# Editing a nanobody against a JetD domain protein

The target is a Wadjet protein JetD C-terminal domain-containing protein from Actinomycetes.

Target sequence: MKWLAHKDLVYWGDIDTHGFAILNSVRRSFGGARSMLMDRATLLAHEEQWVGEPNPTNEHLEALLPDEASLYTDLVEGVLGSSVRLEQERISYAAVLDATRQCR

Starting nanobody, numbered sequentially along the chain: QVQLAETGGGLVQPGGARTLSCAASESVSSFLAIGWYRQAPGKPRELVAEIVLGGGTDYGDSLKGRFTISRDNAANTVNLQMNNLAPEDTALYYCNANRLVGIFLYIYWGQGTQVTVSS

Modelled complex:
């Protein structure tokens, strides 16, 4: 049982191809790493705040979970539009607090 | 490395009161949220109370009014006053804090302090 202070790591990056590439790298280094606010629902809820991602990547990301990989693939293939990006700073403080509670 | 240390647990009679204290190795006002969770045997861990950056507080369902969270910046502690305790409040109480640094949310847990409300 864990009775000492225990650290958990949750990644929260931009929803874009590079944001998922960083998540992939983090999870390869720390297999228990989670993401927050990088899901399809979050992206679609902020459509008016989408911007263009400069120099997107198309590299294969083998450490993404299925829902993460599905969204990454859609970003790479332009299913939701060319080079779609949602910056983390566009997400409200209230939404961030709610997401952190869900991580605990 | 953030460290959280809980004190104040123990055996309490039904209807009694108890104050839990969480001492942090860094400023208690620097966290995105800091507060208390509890876990009774066989149950999921649940929010008891927390203070968020900016001073707002939130409580688990049915606990507001009986439980009060406060921050003591001079002692660098976050305290939980528990009143009118009942057997269902028996649990391991954990201090929890989280901090957002750039693109990472760091979540810290204390060791927990046991509160037992018994006949």
């Amino acid at each position: 049982m864990k009775w000492l202070a225990h650290k958990d790591l949750v990644y929260w990056g931009d929803i874009d191809t590079h944001g998922f590439a960083i998540l992939n790298s983090v999870r390869r280094s720390f297999g228990g790493a989670r993401s927050m606010l990088m899901d399809r629902a979050t992206l679609l809820a902020h459509e008016e705040q989408w911007v263009g991602e400069p120099n997107p990547t198309n590299e294969h990301l083998e450490a993404l979970l299925p829902d993460e990989a599905s969204l990454y693939t859609d970003l790479v293939e332009g299913v939701l539009g060319s080079s779609v990006r949602l910056e983390q700073e566009r997400i409200s403080y209230a939404a961030v607090l709610d997401a952190t509670r869900q991580c605990r | 490395q953030v460290q959280l240390a809980e004190t104040g647990g123990g055996l309490v009679q039904p209807g009694g009161a108890r104050t839990l204290s969480c001492a942090a190795s860094e400023s208690v006002s620097s966290f995105l949220a800091i507060g208390w969770y509890r876990q009774a045997p066989g149950k999921p861990r649940e929010l008891v109370a927390e203070i968020v950056l900016g001073g707002g507080t939130d409580y688990g369902d049915s606990l507001k009014g009986r439980f009060t969270i406060s921050r003591d910046n001079a002692a660098n502690t976050v305290n939980l006053q528990m009143n009118n305790l009942a057997p269902e409040d028996t649990a391991l109480y954990y201090c929890n804090a989280n901090r957002l640094v750039g693109i990472f949310l760091y979540i810290y847990w204390g060791q927990g302090t046991q509160v037992t409300v018994s006949s």

All structures and outcomes here are computed predictions, not laboratory measurements.

## Variant 1

Q: CDR3's Phe104 packs against target Leu9, Tyr11 and Val26. What does Phe104Glu do?

A: The variant is predicted to bind worse than the starting design, which remains the running best. Glutamate keeps only the Leu9 contact, and its charge probably suits this hydrophobic patch poorly.

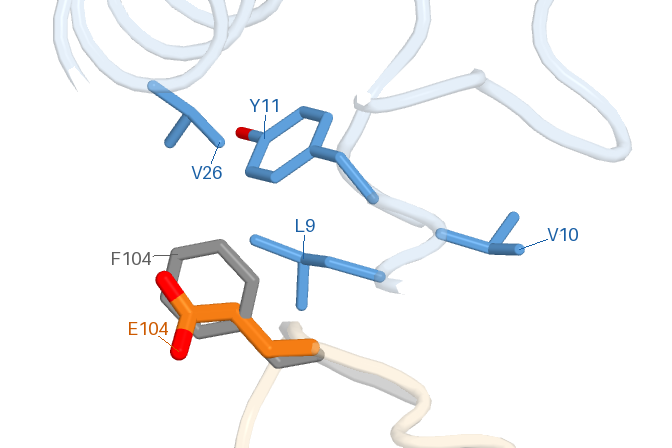
Phe104Glu beside target Leu9, Tyr11 and Val26, with the old side chain gray, the new one orange and target residues blue. Throughout, dashed lines are the polar contacts of just the one model drawn; only those that persist from model to model count as bonds in the text.

## Variant 2

Q: CDR2's Asp58 forms a salt bridge with target Arg101, while CDR3's Asn98 grazes target Thr100 and Arg104. How does Asp58Glu/Asn98His fare?

A: Predicted affinity falls sharply, and the complex cannot be modelled reliably. A longer acid may misalign the bridge, or histidine may crowd the target helix; the effects cannot be separated.

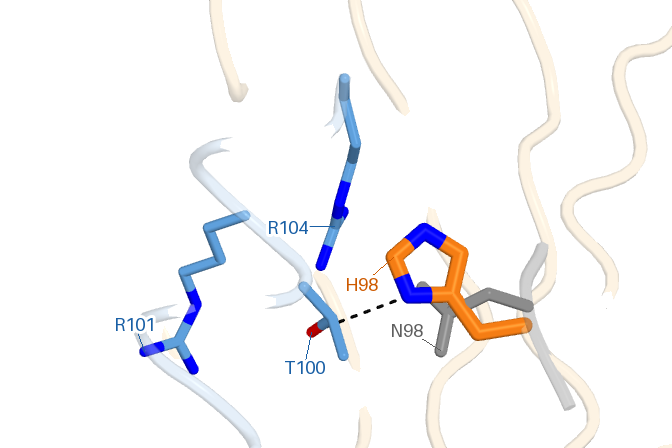
Asn98His near target Thr100, Arg101 and Arg104.

## Variant 3

Q: CDR2's Glu50 makes salt bridges to target Arg101 and Arg104. What follows from Glu50Thr?

A: Computed binding goes down steeply, with no dependable pose. Threonine is short and neutral, so this single edit suggests that pairing an acid with these arginines anchors the interface.

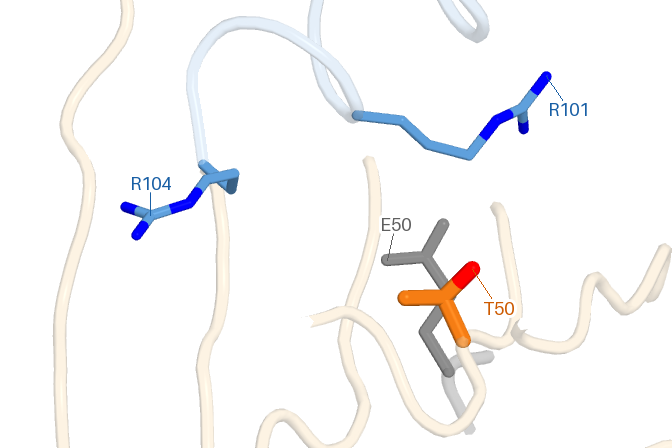
Glu50Thr with target Arg101 and Arg104.

## Variant 4

Q: In CDR3, Ile103 packs on target Tyr11 and Ile107 on target Asp8 and Arg104. Their backbones hydrogen-bond to Trp12 and Asp8, respectively. What about Ile103Gly/Ile107Asp?

A: Predicted binding is reduced. Gly103 keeps its backbone bond but loses Tyr11, while Asp107 retains only Arg104. Placing an acid beside target Asp8 may disrupt the backbone pairing, though either edit could be responsible.

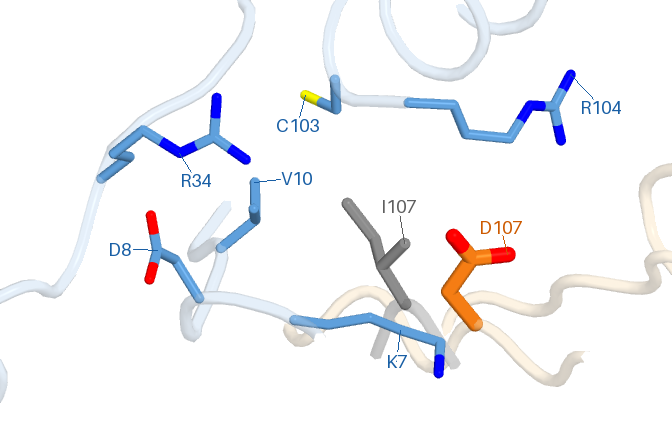
Ile107Asp among target Lys7, Asp8 and Arg104.

## Variant 5

Q: CDR1's Leu32 touches target Tyr93, Leu97 and Thr100, CDR2's Val52 touches Leu97, and Ile107 lies against Asp8 and Arg104. How does Leu32Ile/Val52Leu/Ile107Trp compare?

A: It is predicted to bind much worse, and its placement is uncertain. Tryptophan's bulk is a plausible cause, but so is the altered branching beside target Leu97.

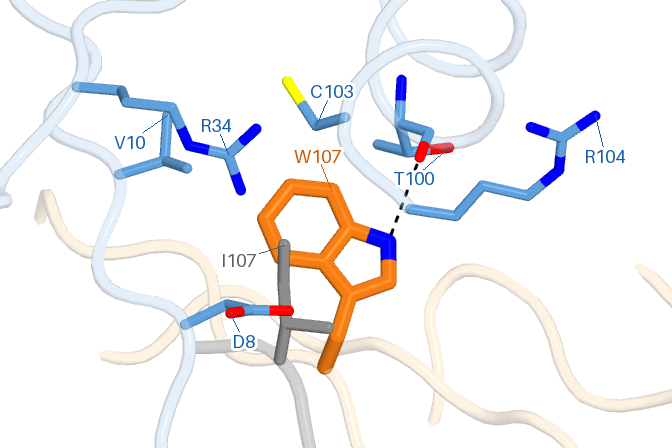
Ile107Trp near target Asp8, Val10 and Arg104.

## Variant 6

Q: Ile103 rests on target Tyr11. CDR3's Leu105 packs on target Val10, Met36 and Thr100, with a backbone bond to Val10. What does Ile103Ser/Leu105Phe change?

A: Predicted binding is essentially unchanged, so the starting design stays. Ser103 adds hydrogen bonds to target Gln88 and the Trp12 backbone, and Phe105 keeps leucine's partners. Both edits may be neutral, or their effects may cancel.

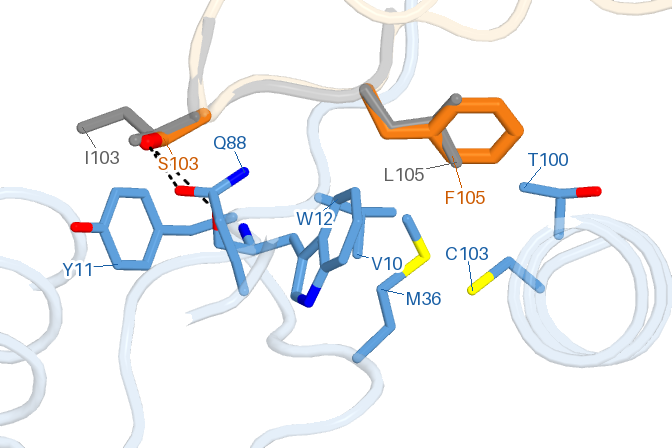
Ile103Ser/Leu105Phe with target Val10, Trp12, Met36 and Gln88.

## Variant 7

Q: Asn98 only brushes target Thr100 and Arg104, and Phe104 covers target Leu9, Tyr11 and Val26. What happens with Asn98Leu/Phe104Leu?

A: Predicted affinity rises, making this the running best. Leu98 packs against Thr100 and Arg104, while Leu104 keeps Leu9 and Tyr11. The binder's N-terminus also reaches target Leu4 and Ala5. Added nonpolar packing may explain the gain, though neither edit is isolated.

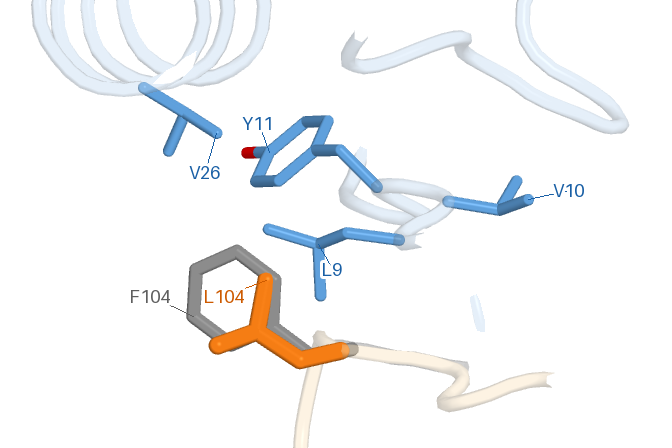
Phe104Leu beside target Leu9, Tyr11 and Val26.

## Variant 8

Q: Ile103 contacts target Tyr11 and Trp12, and Ile107 now packs on target Cys103 and Arg104. How does Ile103Leu/Ile107His perform?

A: Computed binding drops far below the running best, and no trustworthy pose emerges. Histidine's polar ring may fit poorly where isoleucine sat, although Leu103 could contribute.

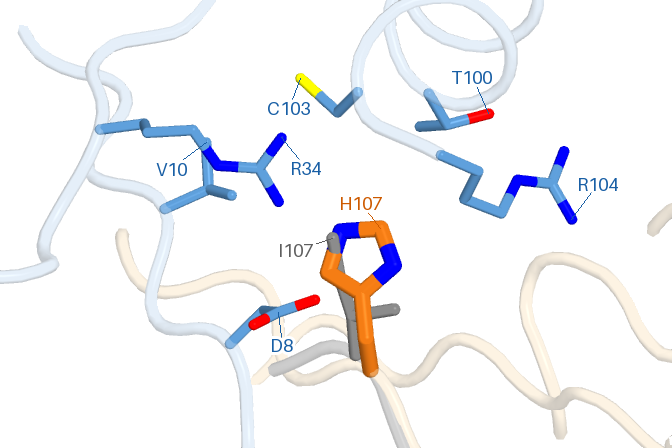
Ile107His near target Asp8, Cys103 and Arg104.

## Variant 9

Q: CDR3's Tyr106 lies on target Lys7 and Leu9, and Tyr108 on target Ala5 and Lys7. What is the effect of Tyr106Lys/Tyr108Trp?

A: The variant is predicted to bind worse. Lys106 scarcely reaches Asp8 and Leu9, Trp108 finds no consistent partner, and the binder's N-terminal contacts disappear. The tyrosines probably help seat this end of the interface.

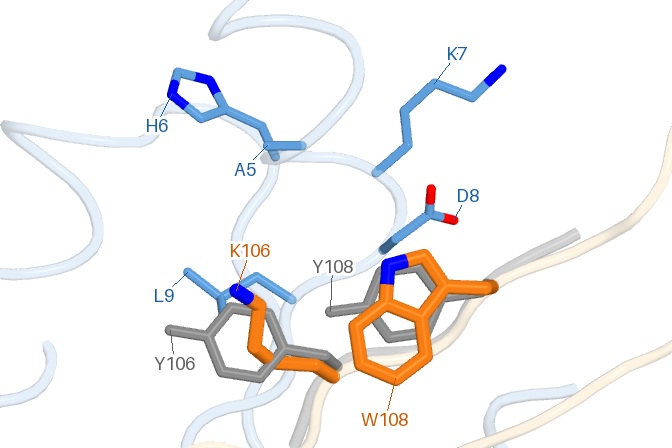
Tyr106Lys/Tyr108Trp along target Ala5, Lys7, Asp8 and Leu9.

## Variant 10

Q: In CDR3, Asn96 hydrogen-bonds to target Arg104, Leu100 packs on Trp12, and Leu105 sits against Val10, Met36 and Thr100. What comes of Asn96Ile/Leu100Met/Leu105Lys?

A: Predicted binding is greatly reduced, leaving no reliable model of the complex. Lysine would put a charge in a largely nonpolar site, and isoleucine cannot make asparagine's side-chain hydrogen bond. Any of the edits could contribute.

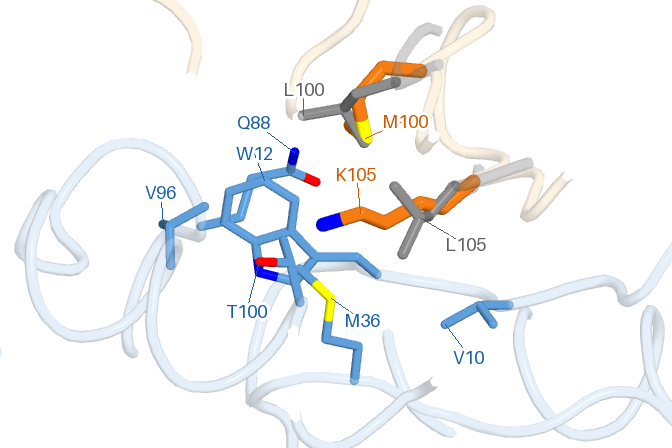
Leu100Met/Leu105Lys near target Val10, Trp12 and Met36.

## Variant 11

Q: Binder Leu105 nestles among target Val10, Met36 and Thr100. What does Leu105Tyr do alone?

A: Computed binding goes up, and the edit is carried forward. Tyr105 trades Thr100 for Trp12, and binder Leu104 gains target Phe30. Aromatic packing may outweigh the losses, which include binder Leu100's contact and Ile103's backbone bond with Trp12.

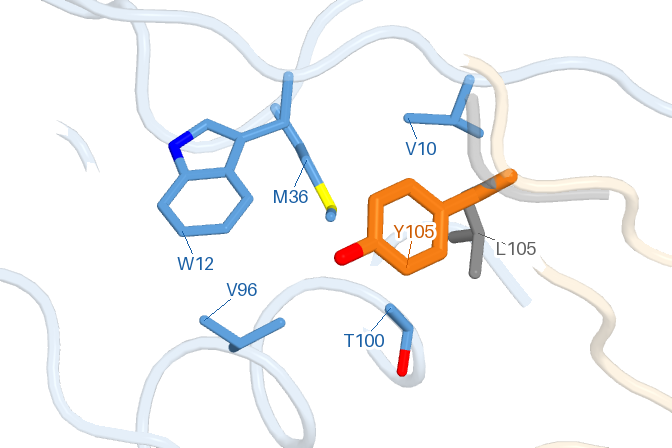
Leu105Tyr with target Val10, Trp12, Met36 and Thr100.

## Variant 12

Q: Ile103 now only packs on target Tyr11, while Tyr105 touches target Val10, Trp12 and Met36. How does Ile103Gly/Tyr105Leu fare?

A: It is predicted to bind better and becomes the running best. Gly103 restores the backbone bond to Trp12, Leu105 regains Thr100, and binder Leu100 returns to Trp12. This design differs from variant 7 only by Gly103, so glycine appears helpful here, perhaps by letting the loop settle. That casts suspicion on Asp107 in variant 4.

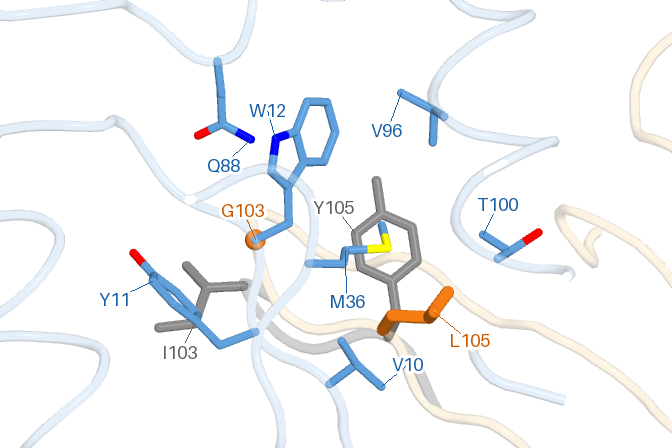
Ile103Gly/Tyr105Leu near target Val10, Tyr11, Trp12 and Thr100.

## Variant 13

Q: Binder Val52 packs on target Leu97. What does Val52Ile bring?

A: Predicted affinity stays about level, and the edit is not kept. Isoleucine also reaches target Tyr93, but the extra contact apparently adds little.

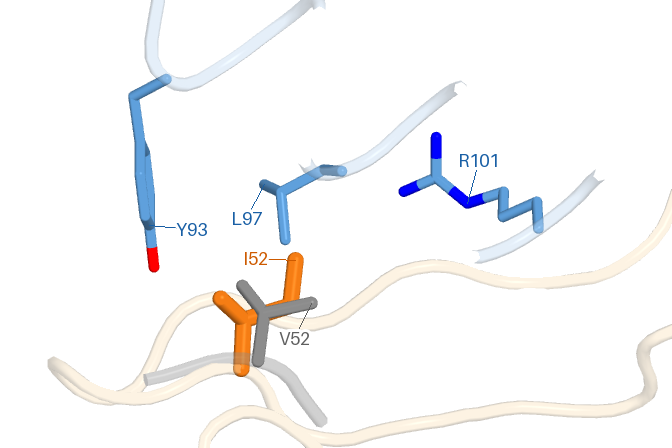
Val52Ile beside target Tyr93 and Leu97.

## Variant 14

Q: Leu104 touches target Leu9, Tyr11 and Val26, and Ile107 touches target Asp8, Cys103 and Arg104. What results from Leu104Tyr/Ile107Arg?

A: Predicted affinity falls a long way, and the pose is unresolved. Arg107 could be repelled by target Arg104. Phenylalanine fitted at binder position 104, so any cost of tyrosine there may come from its hydroxyl.

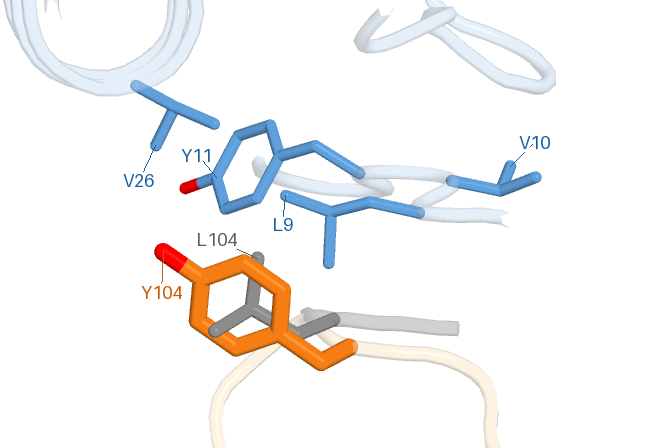
Leu104Tyr near target Leu9, Tyr11 and Val26.

## Variant 15

Q: Asn96 hydrogen-bonds to target Arg104, and Tyr108 packs on target Ala5 and Lys7. How does Asn96Arg/Tyr108Ser compare?

A: Computed binding goes down heavily. The binder shifts, with Arg96 hydrogen-bonding to Thr100 but lying near positively charged Arg101, and Ser108 making no stable contact. Repulsion and lost packing probably both matter.

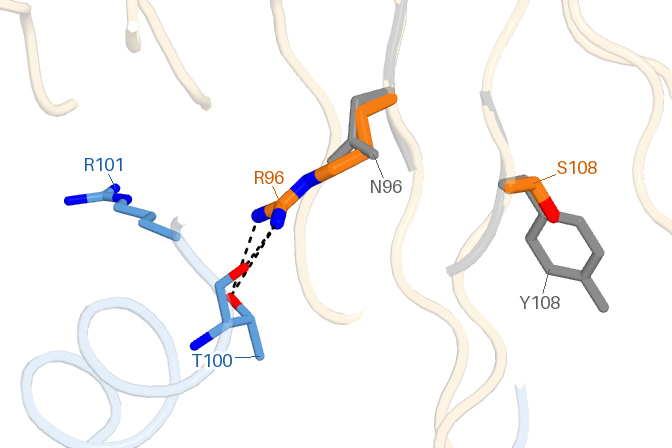
Asn96Arg/Tyr108Ser with target Thr100 and Arg101, the old binder overlaid on the new pose.

## Variant 16

Q: CDR1's Ala33 grazes target Arg104, Leu98 packs on target Thr100 and Arg104, and Gly103 bonds to the Trp12 backbone. What does Ala33Gly/Leu98Ile/Gly103Ser do?

A: Predicted binding is improved, giving a new running best. Gly33 makes no steady contact, and Ile98 keeps leucine's partners. Ser103 adds Tyr11 packing and hydrogen bonds to Gln88 and the Trp12 backbone, while framework Tyr37 gains target Arg101. The polar contacts may help, but serine brought no net gain in variant 6, and no edit here is isolated.

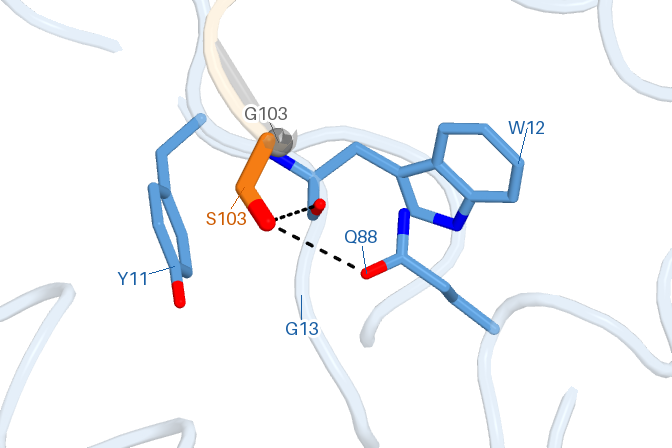
Gly103Ser with target Tyr11, Trp12 and Gln88.

## Variant 17

Q: Val52 touches target Leu97, Ser103 engages Tyr11, Trp12 and Gln88, and Ile107 meets Asp8, Cys103 and Arg104. What follows from Val52Ile/Ser103Gly/Ile107Asp?

A: The variant is predicted to bind worse. The pose moves: Ile52 adds Tyr93 and Ala94, Gly103 keeps only its backbone bond, and Asp107 swaps its contacts for a salt bridge with Lys7. Since Ile52 and Gly103 were tolerated earlier, Asp107 is the likeliest cause, again losing the Asp8 backbone bond.

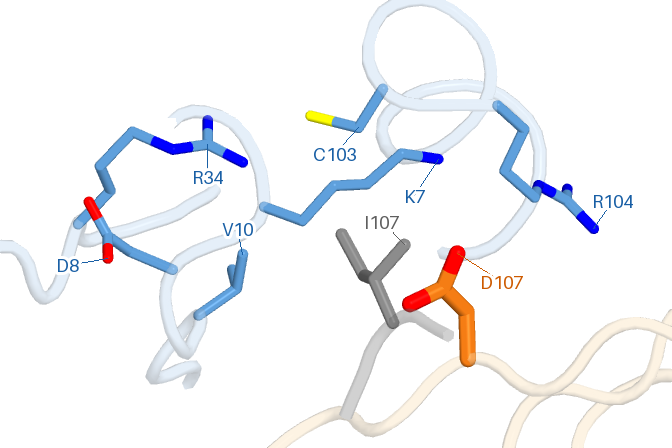
Ile107Asp among target Lys7, Asp8, Cys103 and Arg104.

## The overall best design

Variant 16 carries Ala33Gly/Asn98Ile/Ile103Ser/Phe104Leu relative to the start. It is predicted to bind far better than the starting design, with a confidently modelled interface.

Final sequence: QVQLAETGGGLVQPGGARTLSCAASESVSSFLGIGWYRQAPGKPRELVAEIVLGGGTDYGDSLKGRFTISRDNAANTVNLQMNNLAPEDTALYYCNAIRLVGSLLYIYWGQGTQVTVSS

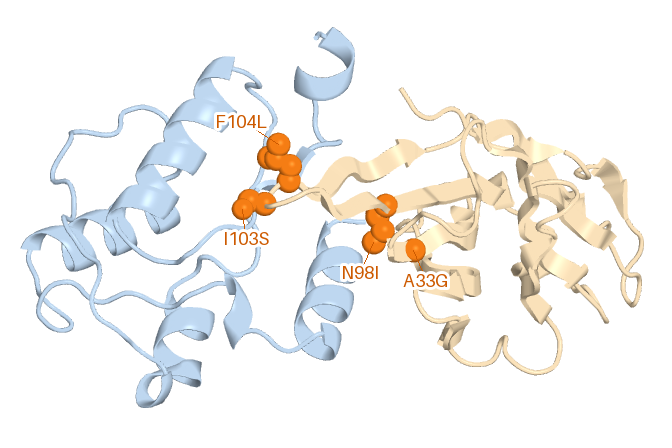
The final complex, with the target pale blue, the binder pale orange and side chains that differ from the start as orange spheres.

## What the predictions favor

The predictions favor a CDR3 that runs along the target's strand, with binder positions 103, 105 and 107 making backbone bonds to Trp12, Val10 and Asp8. Position 103 suits glycine or serine, and 104 a nonpolar residue such as leucine. Position 105 accepts leucine or an aromatic ring. Isoleucine is the safest choice at 107, where every replacement fared worse, although none was tried alone. Tyrosines at 106 and 108 appear worth keeping.

Around target Arg101 and Arg104, the favored binder residues are acidic Glu50 and Asp58, hydrogen-bonding Tyr37 and Asn96, and leucine or isoleucine at 98. Nonpolar Leu32 and Val52 cover the target helix at Tyr93 and Leu97.

The predictions argue against removing the acid at binder position 50 or adding one at 104. Less directly, they disfavor lysine at 105, charged or bulky residues at 107, and positive charge near the target's arginines.